# Substitutions in a nanobody against a cytochrome c-type biogenesis protein H Ig-like domain

The target is the cytochrome c-type biogenesis protein H Ig-like domain-containing protein from Neptuniibacter caesariensis.

Target sequence: MVTNVSIAEEQSSPVFQIGVTISNKLPTERFSQNWPVHVYLTSPGSKIPLSSKTTRLDQLPFKTTLTEKDNVLPMFTLKGHKELVLVVKISSSGDPHKTGSEDYRQVSPAFEISPNDKTSLSMTLSEQ

Starting nanobody, numbered sequentially along the chain: EVQLVESGGGLVQAGGSLRLSCVASGITIEDEVLAWYRQPPGNERDWVATIYETKLDYADSVKGRFTVSRDNAKNTLYLQMNSLEPEDTATYYCWDVNDNIWGQGTLVTVSS

Backbone model:
Amino acid sequence: MVTNVSIAEEQSSPVFQIGVTISNKLPTERFSQNWPVHVYLTSPGSKIPLSSKTTRLDQLPFKTTLTEKDNVLPMFTLKGHKELVLVVKISSSGDPHKTGSEDYRQVSPAFEISPNDKTSLSMTLSEQ
Amino acid sequence: EVQLVESGGGLVQAGGSLRLSCVASGITIEDEVLAWYRQPPGNERDWVATIYETKLDYADSVKGRFTVSRDNAKNTLYLQMNSLEPEDTATYYCWDVNDNIWGQGTLVTVSS
């Protein structure tokens, strides 16, 4: 006998499958292979990293999944946002002699989400 | 060199106050998401407070007693801790969320 238990209303989280590569047109001589690369979702124009993963420049190409399990802080949820952007930042914080002005950032076009959708995103880091 | 350095910790009686400072160098904190965490002895780090854009958020255990603020001219993050309780005893850390940089921590001990 199989008994079905009624499930209270459950909101599934959005899932983002992310691929990041680097173009040979990006002038990489100013970067070090061990510099952190932050891959995160945020709302357009925001610096708040809602959901984030970090890798290193020498580990590109990088594939990952971002969900609500990757929230940087408990209040930085993906739920409730209508539009997001993908941001990839090569951070000069990997060099103790440099400041953040040497960071490289690339931002995707804004995209709409719904709470139950899977979204695949690809970004090739290149000069824009 | 990028650093966050906390100071202002010490021994204080219950009901007392302390002000912690976190001085940043090698980065400008003005537009950063910044947080305070604390690690009670023998426990994991717990979130305390966050300042980001125009918003401030606090853990329920510290609301009304602690205030986070920043002084952009001094590149410094502050935590004002009032009405301290023995349960507030911990090493307090500042965190630059955007660049994932932690300070070394400052110990706060609240005696009963």

All structures and binding outcomes here come from computation rather than experiment.

## Mutant 1: L56T

With L56T, predicted affinity for the target falls sharply. L56, in the nanobody's CDR2, makes no lasting contact with the target, yet the threonine mutant cannot be placed reliably. The contacts do not explain this, and the starting design remains the parent sequence.

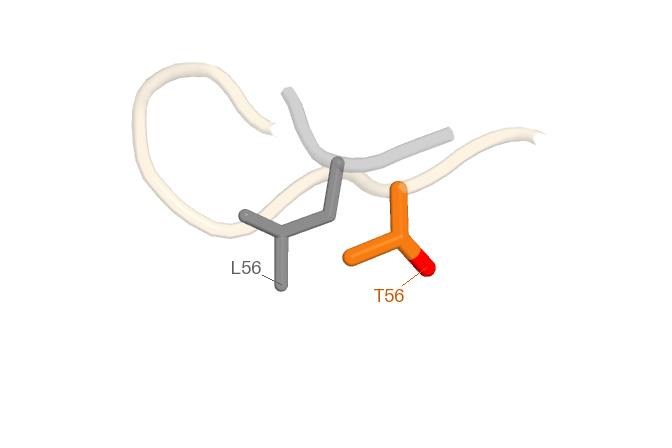
L56T, with the old side chain in gray and the new in orange; target residues, blue in these close-ups, are too distant to appear here. Throughout, dashed lines are the polar contacts of just the one model drawn; the text counts only contacts that most of the models share.

## Mutant 2: Y52G

On this prediction, Y52G would make binding much weaker. The CDR2 tyrosine rests against target M75 and F76, a hydrophobic pair well suited to an aromatic ring. Glycine removes that surface and loosens the backbone, which probably explains why no dependable complex emerges.

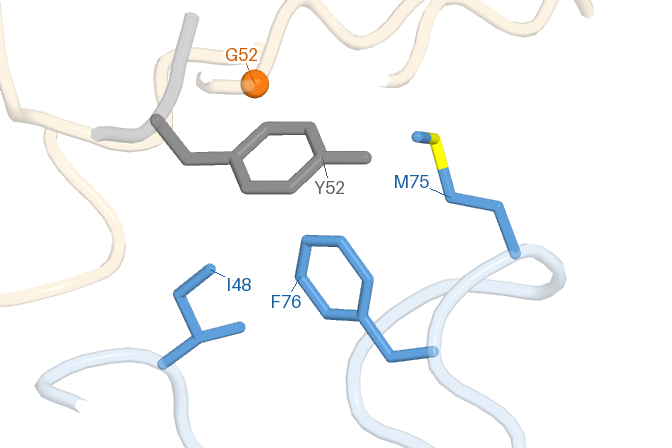
Y52G beside target I48, M75 and F76.

## Mutant 3: D99G

Versus the parent sequence, D99G is predicted to bind far worse. D99, in CDR3, has no persistent partner on the target, but with glycine the binding mode becomes uncertain. Lost charge or added loop flexibility could be responsible.

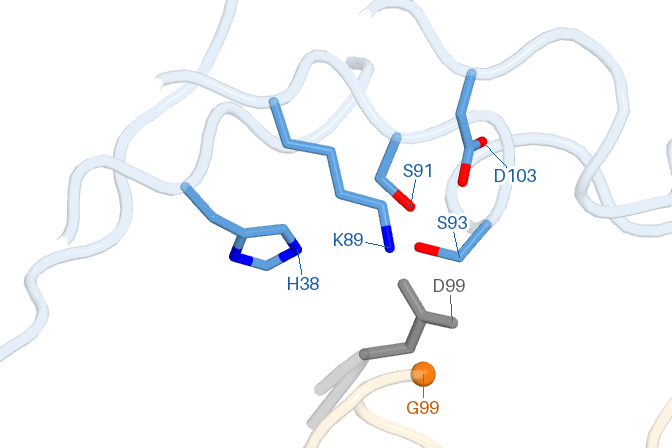
D99G near target H38, K89, S91, S93 and D103.

## Mutant 4: D31Y

Modelled binding after D31Y is much poorer than that of the parent sequence. This CDR1 aspartate does not regularly touch the target, and a bulky, neutral tyrosine leaves the nanobody without a convincing placement. No identifiable contact accounts for the loss.

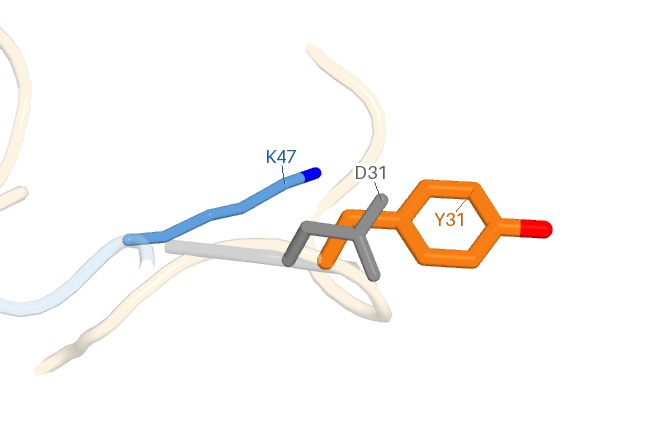
D31Y near target K47.

## Mutant 5: D99S

D99S brings a large drop in predicted affinity. Serine is polar and less flexible than glycine, yet the complex is again unresolved. Flexibility alone is therefore an unlikely explanation for the sensitivity of position 99.

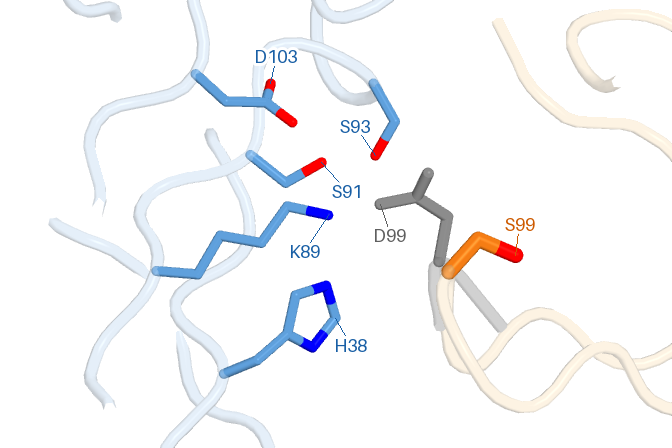
D99S near target H38, K89, S91, S93 and D103.

## Mutant 6: Y52L

Y52L would, by this calculation, weaken binding greatly. Leucine offers hydrophobic surface in place of the ring that meets target M75 and F76, but gives no trustworthy complex. The patch seems to need more than hydrophobicity, perhaps the reach and flat face of tyrosine.

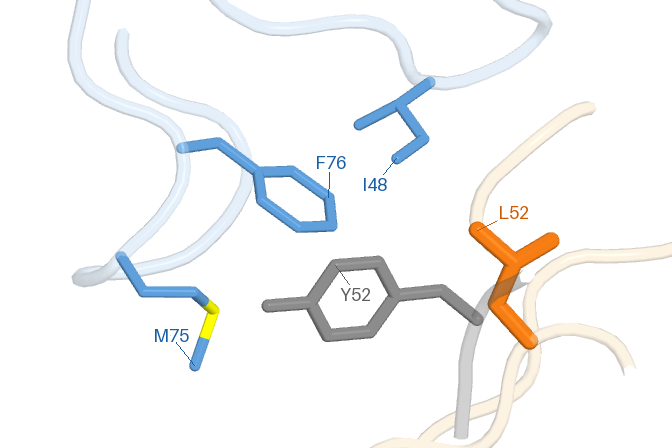
Y52L beside target I48, M75 and F76.

## Mutant 7: Y52I, D57E and V97F

Against the parent sequence, the combination of Y52I, D57E and V97F is expected to bind far worse. It removes the ring at target M75 and F76, lengthens a CDR2 acid that grazes target M75, and enlarges the CDR3 valine lying against target L73. The resulting placement is unreliable, and no single substitution can be blamed.

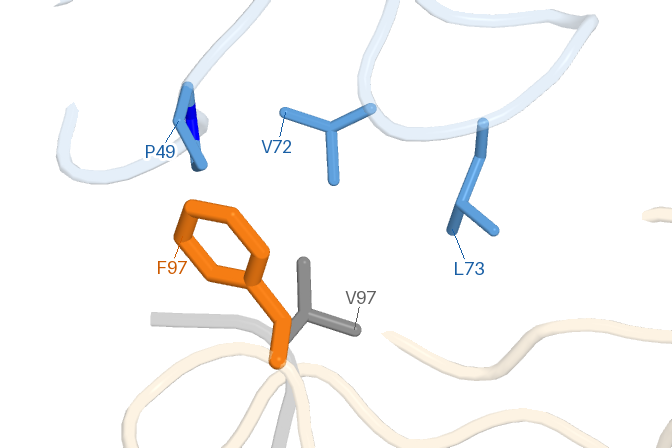
The V97F substitution beside target P49, V72 and L73.

## Mutant 8: W95I

Predicted binding after W95I is on par with that of the parent sequence. W95, in CDR3, leans on target V72, whereas the smaller isoleucine finds no regular partner. Nanobody V33 also loses touch with target I48. These contacts appear dispensable here, but with nothing gained, W95 stays.

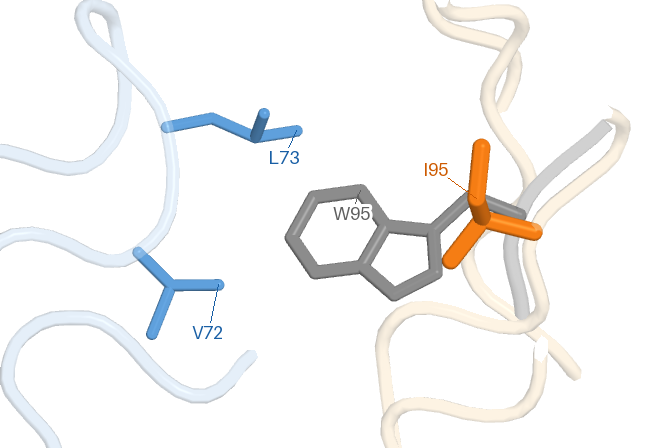
W95I beside target V72 and L73.

## Mutant 9: Y52F, N98Y and I101L

With Y52F, N98Y and I101L together, computed affinity worsens greatly. Phenylalanine keeps the ring facing target M75 and F76 but drops the hydroxyl. In CDR3, tyrosine replaces an asparagine that brushes target K47, and leucine replaces an isoleucine with no lasting contact. No credible complex results, though this does not prove that the hydroxyl matters.

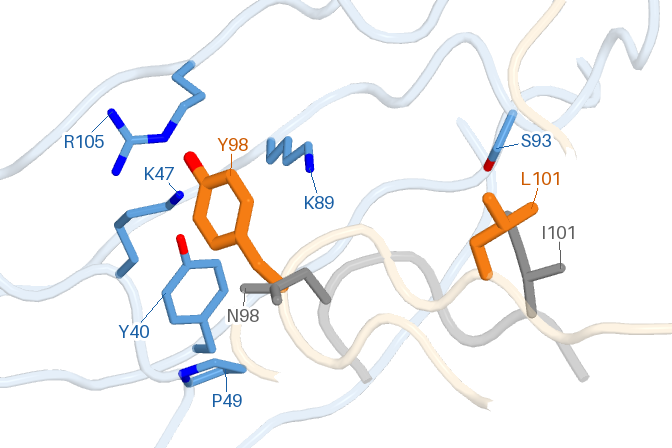
N98Y and I101L with target Y40, K47, P49, K89, S93 and R105.

## Mutant 10: D99N

The prediction is that D99N would make binding far weaker. Asparagine nearly matches aspartate in size and shape, yet the nanobody again has no well-defined position. This points toward the negative charge, which glycine and serine also lack.

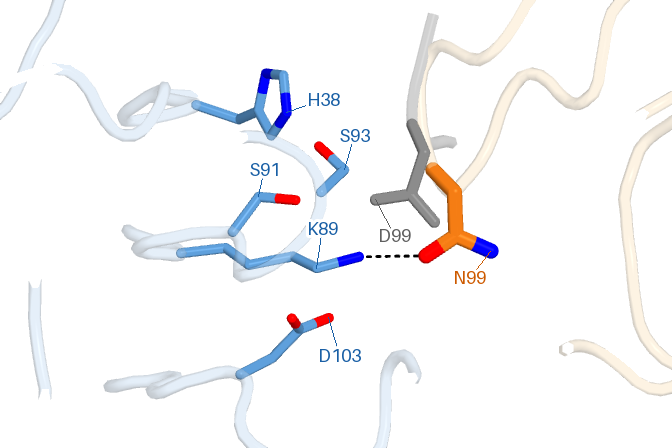
D99N near target H38, K89, S91, S93 and D103.

## Mutant 11: D99Q

Versus the parent sequence, D99Q binds worse in the model. The complex stays defined, and neither aspartate nor glutamine holds a consistent target contact. Every neutral replacement so far fares worse, suggesting a longer-range electrostatic benefit from the acid. The starting design is still the parent sequence.

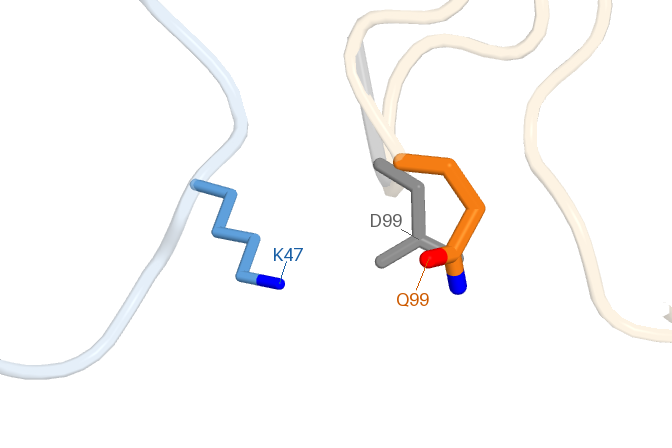
D99Q near target K47, with the old binder laid onto the new pose.

## Mutant 12: N98D

Binding after N98D is predicted to be better than that of the parent sequence. Where asparagine only skims target K47, aspartate settles against target I48. Elsewhere, nanobody framework residue R45 gains a hydrogen bond to target H97, and nanobody N100 gains a backbone hydrogen bond to target T99.

An extra negative charge near the lysine may help seat CDR3, although position 98 forms no salt bridge. This mutant becomes the parent sequence.

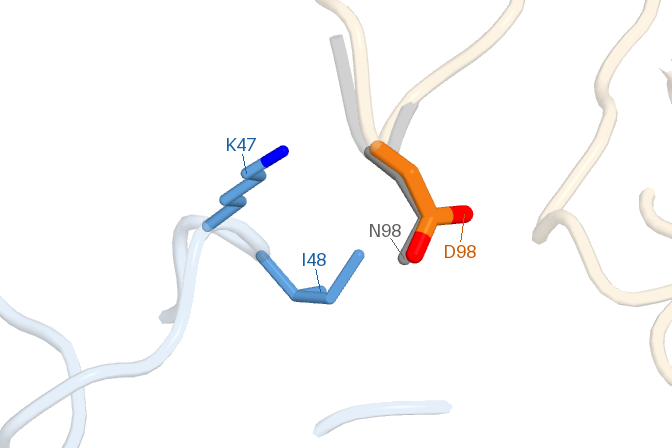
N98D beside target K47 and I48, with the old binder laid onto the new pose.

## Mutant 13: D57V

D57V lowers predicted affinity steeply. D57 sits at the fringe of the interface, lightly touching target P74 and M75. Valine might seem a good match for those nonpolar neighbors, but the mutant cannot be positioned with confidence. The aspartate may instead support the local CDR2 structure or stay favorably hydrated.

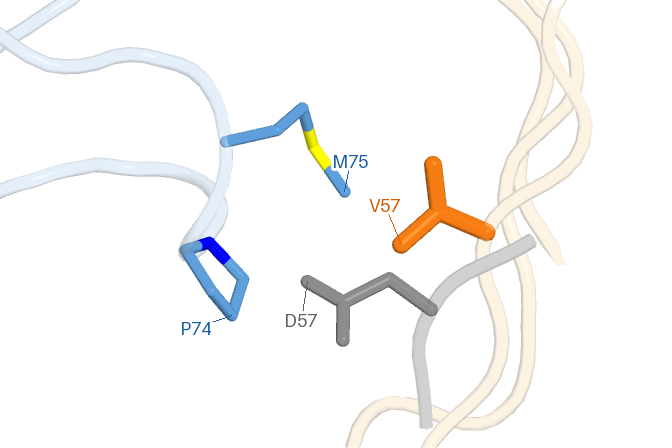
D57V beside target P74 and M75.

## Mutant 14: V97L

As modelled, V97L would make binding much weaker. Valine contacts target I48 and L73, while leucine reaches P49, V72 and L73. Nanobody Y52 also picks up target I48, and nanobody D57 moves against target M75.

However, framework Y37 loses its hydrogen bond to the backbone of target V72, and R45 loses both its hydrogen bond and its packing with target H97. The longer side chain may shift the nanobody, trading well-aligned polar contacts for less useful hydrophobic ones.

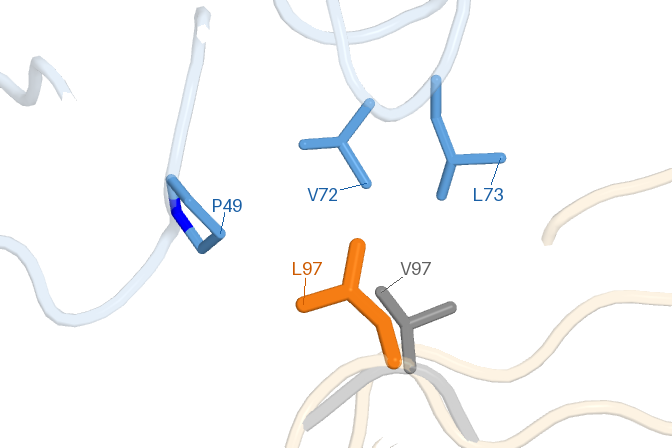
V97L among target P49, V72 and L73, with the old binder laid onto the new pose.

## Mutant 15: V33I, Y52M and D98Y

Compared with the parent sequence, the mutant carrying V33I, Y52M and D98Y is predicted to bind far worse. It enlarges the CDR1 valine against target I48 and F76, puts a flexible chain in place of the ring at target M75 and F76, and removes the acid beside target I48. The binding mode is lost, and any of these changes could contribute.

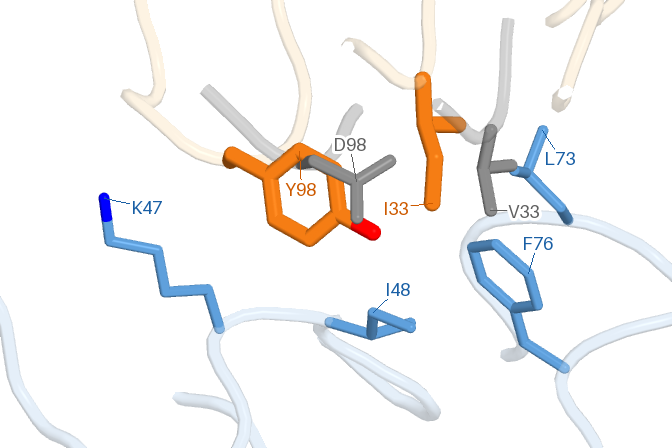
V33I and D98Y with target K47, I48, L73 and F76.

## Mutant 16: E53R, D98E and N100W

After E53R, D98E and N100W, computed binding is better than that of the parent sequence. Position 53, in CDR2, has no lasting target contact with either side chain. E98 keeps the negative charge and spans target K47 as well as I48. At position 100, asparagine's hydrogen bonds to target T99 give way to a tryptophan lying against target H38, Y40 and P49, whose rings suit a broad indole.

Nanobody E1 now meets target T99, nanobody V97 shifts from target I48 to P49, and nanobody D99 gains a backbone hydrogen bond to target K89. Nanobody R45 releases target H97. The tryptophan is a plausible source of the gain, but it is never tested alone. All three substitutions enter the parent sequence.

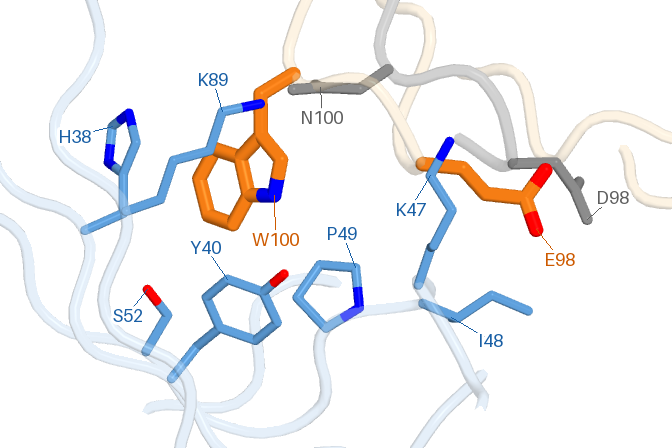
N100W and D98E with target H38, Y40, K47, I48, P49, S52 and K89.

## Mutant 17: E32Y

With E32Y, predicted affinity improves. Neither glutamate nor tyrosine at this CDR1 position stays in contact with the target, but nanobody Y52 gains a contact with target I48. The effect may be indirect, through a small adjustment of neighboring loops. E32Y is carried forward in the parent sequence.

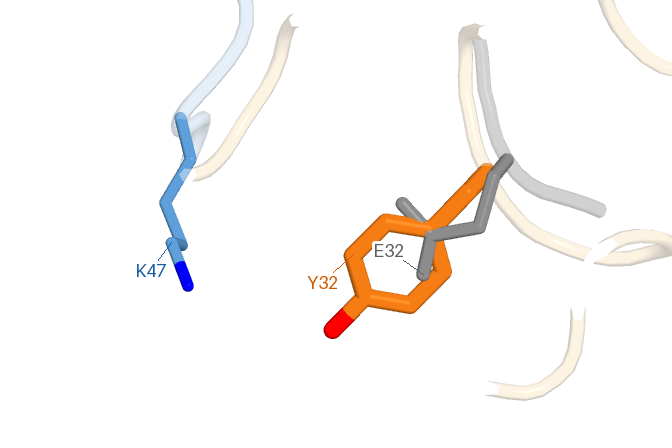
E32Y near target K47.

## Mutant 18: D57I

On this prediction, D57I would weaken binding substantially. Isoleucine makes real contact with target M75, where aspartate merely grazes P74 and M75, but nanobody Y52 loses target I48. Together with D57V, this suggests that a branched hydrophobic residue here disturbs how CDR2 sits, even when it finds a partner.

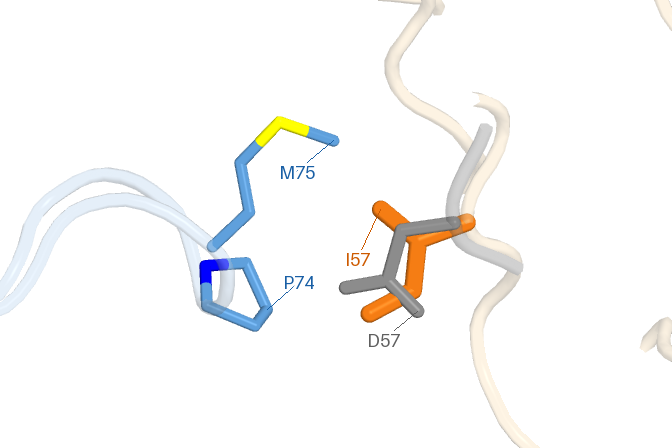
D57I beside target P74 and M75.

## Mutant 19: D99Q

Versus the current parent sequence, D99Q is expected to bind worse. In this background, D99 forms a salt bridge with target K47 and a backbone hydrogen bond to target K89. Neutral glutamine keeps the hydrogen bond but loses the salt bridge.

Nanobody Y52 also loses target I48 and nanobody E98 loses target K47, while nanobody Y37 regains its hydrogen bond to the backbone of target V72. The result again suggests that charge matters at position 99, and the aspartate stays.

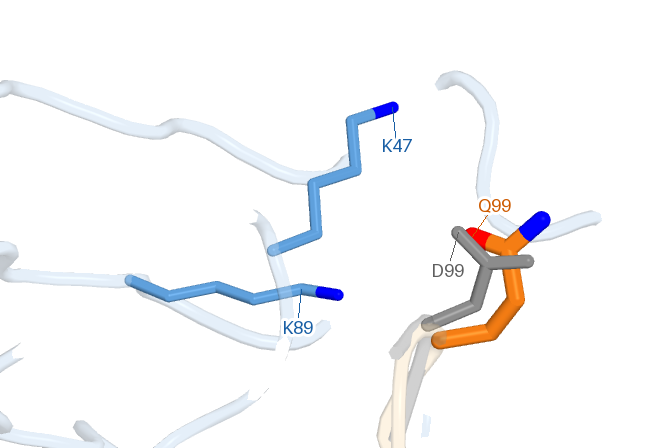
D99Q beside target K47 and K89.

## The final design

The best design is mutant 17, which differs from the start by E32Y, E53R, N98E and N100W. It is predicted to bind far better than the starting nanobody, with a confidently modelled interface.

Final sequence: EVQLVESGGGLVQAGGSLRLSCVASGITIEDYVLAWYRQPPGNERDWVATIYRTKLDYADSVKGRFTVSRDNAKNTLYLQMNSLEPEDTATYYCWDVEDWIWGQGTLVTVSS

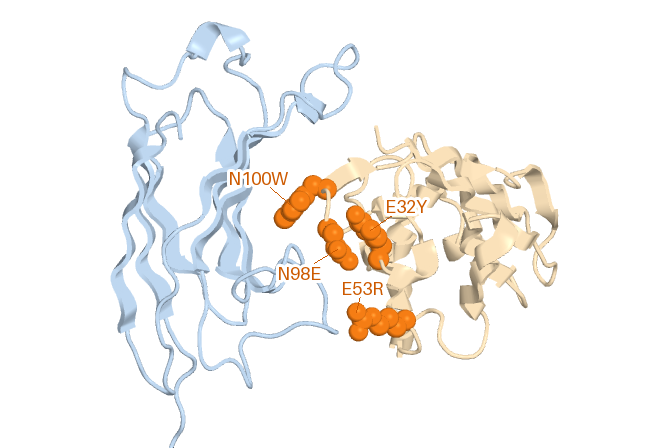
The final complex, with the target in pale blue, the binder in pale orange and the side chains that differ from the start as orange spheres.

## What this target wants from a binder

The predictions favor close hydrophobic coverage of the target's loops at I48 to P49 and V72 to F76. Nanobody V33 and Y52 cover target I48 and F76, while nanobody T50 and K55 meet target M75. Framework Y37 and W47 join V97 around target L73. The preferred side chains are tyrosine at 52 and a compact valine at 97, whereas W95 can become isoleucine with little predicted change in the starting design.

In CDR3, the predictions favor acids at 98 and 99, beside target K47, with D99 supplying the salt bridge. The best design follows these with a large aromatic residue, W100, against target H38, Y40, P49 and K89, although its individual contribution is untested. Tyrosine at 32 appears to help indirectly.

The changes to avoid, on these predictions, are neutralizing D99, removing the ring at 52, enlarging V97 and putting a branched hydrophobic residue at 57. L56T and D31Y are also disfavored, so a residue without a lasting target contact is not necessarily free to change.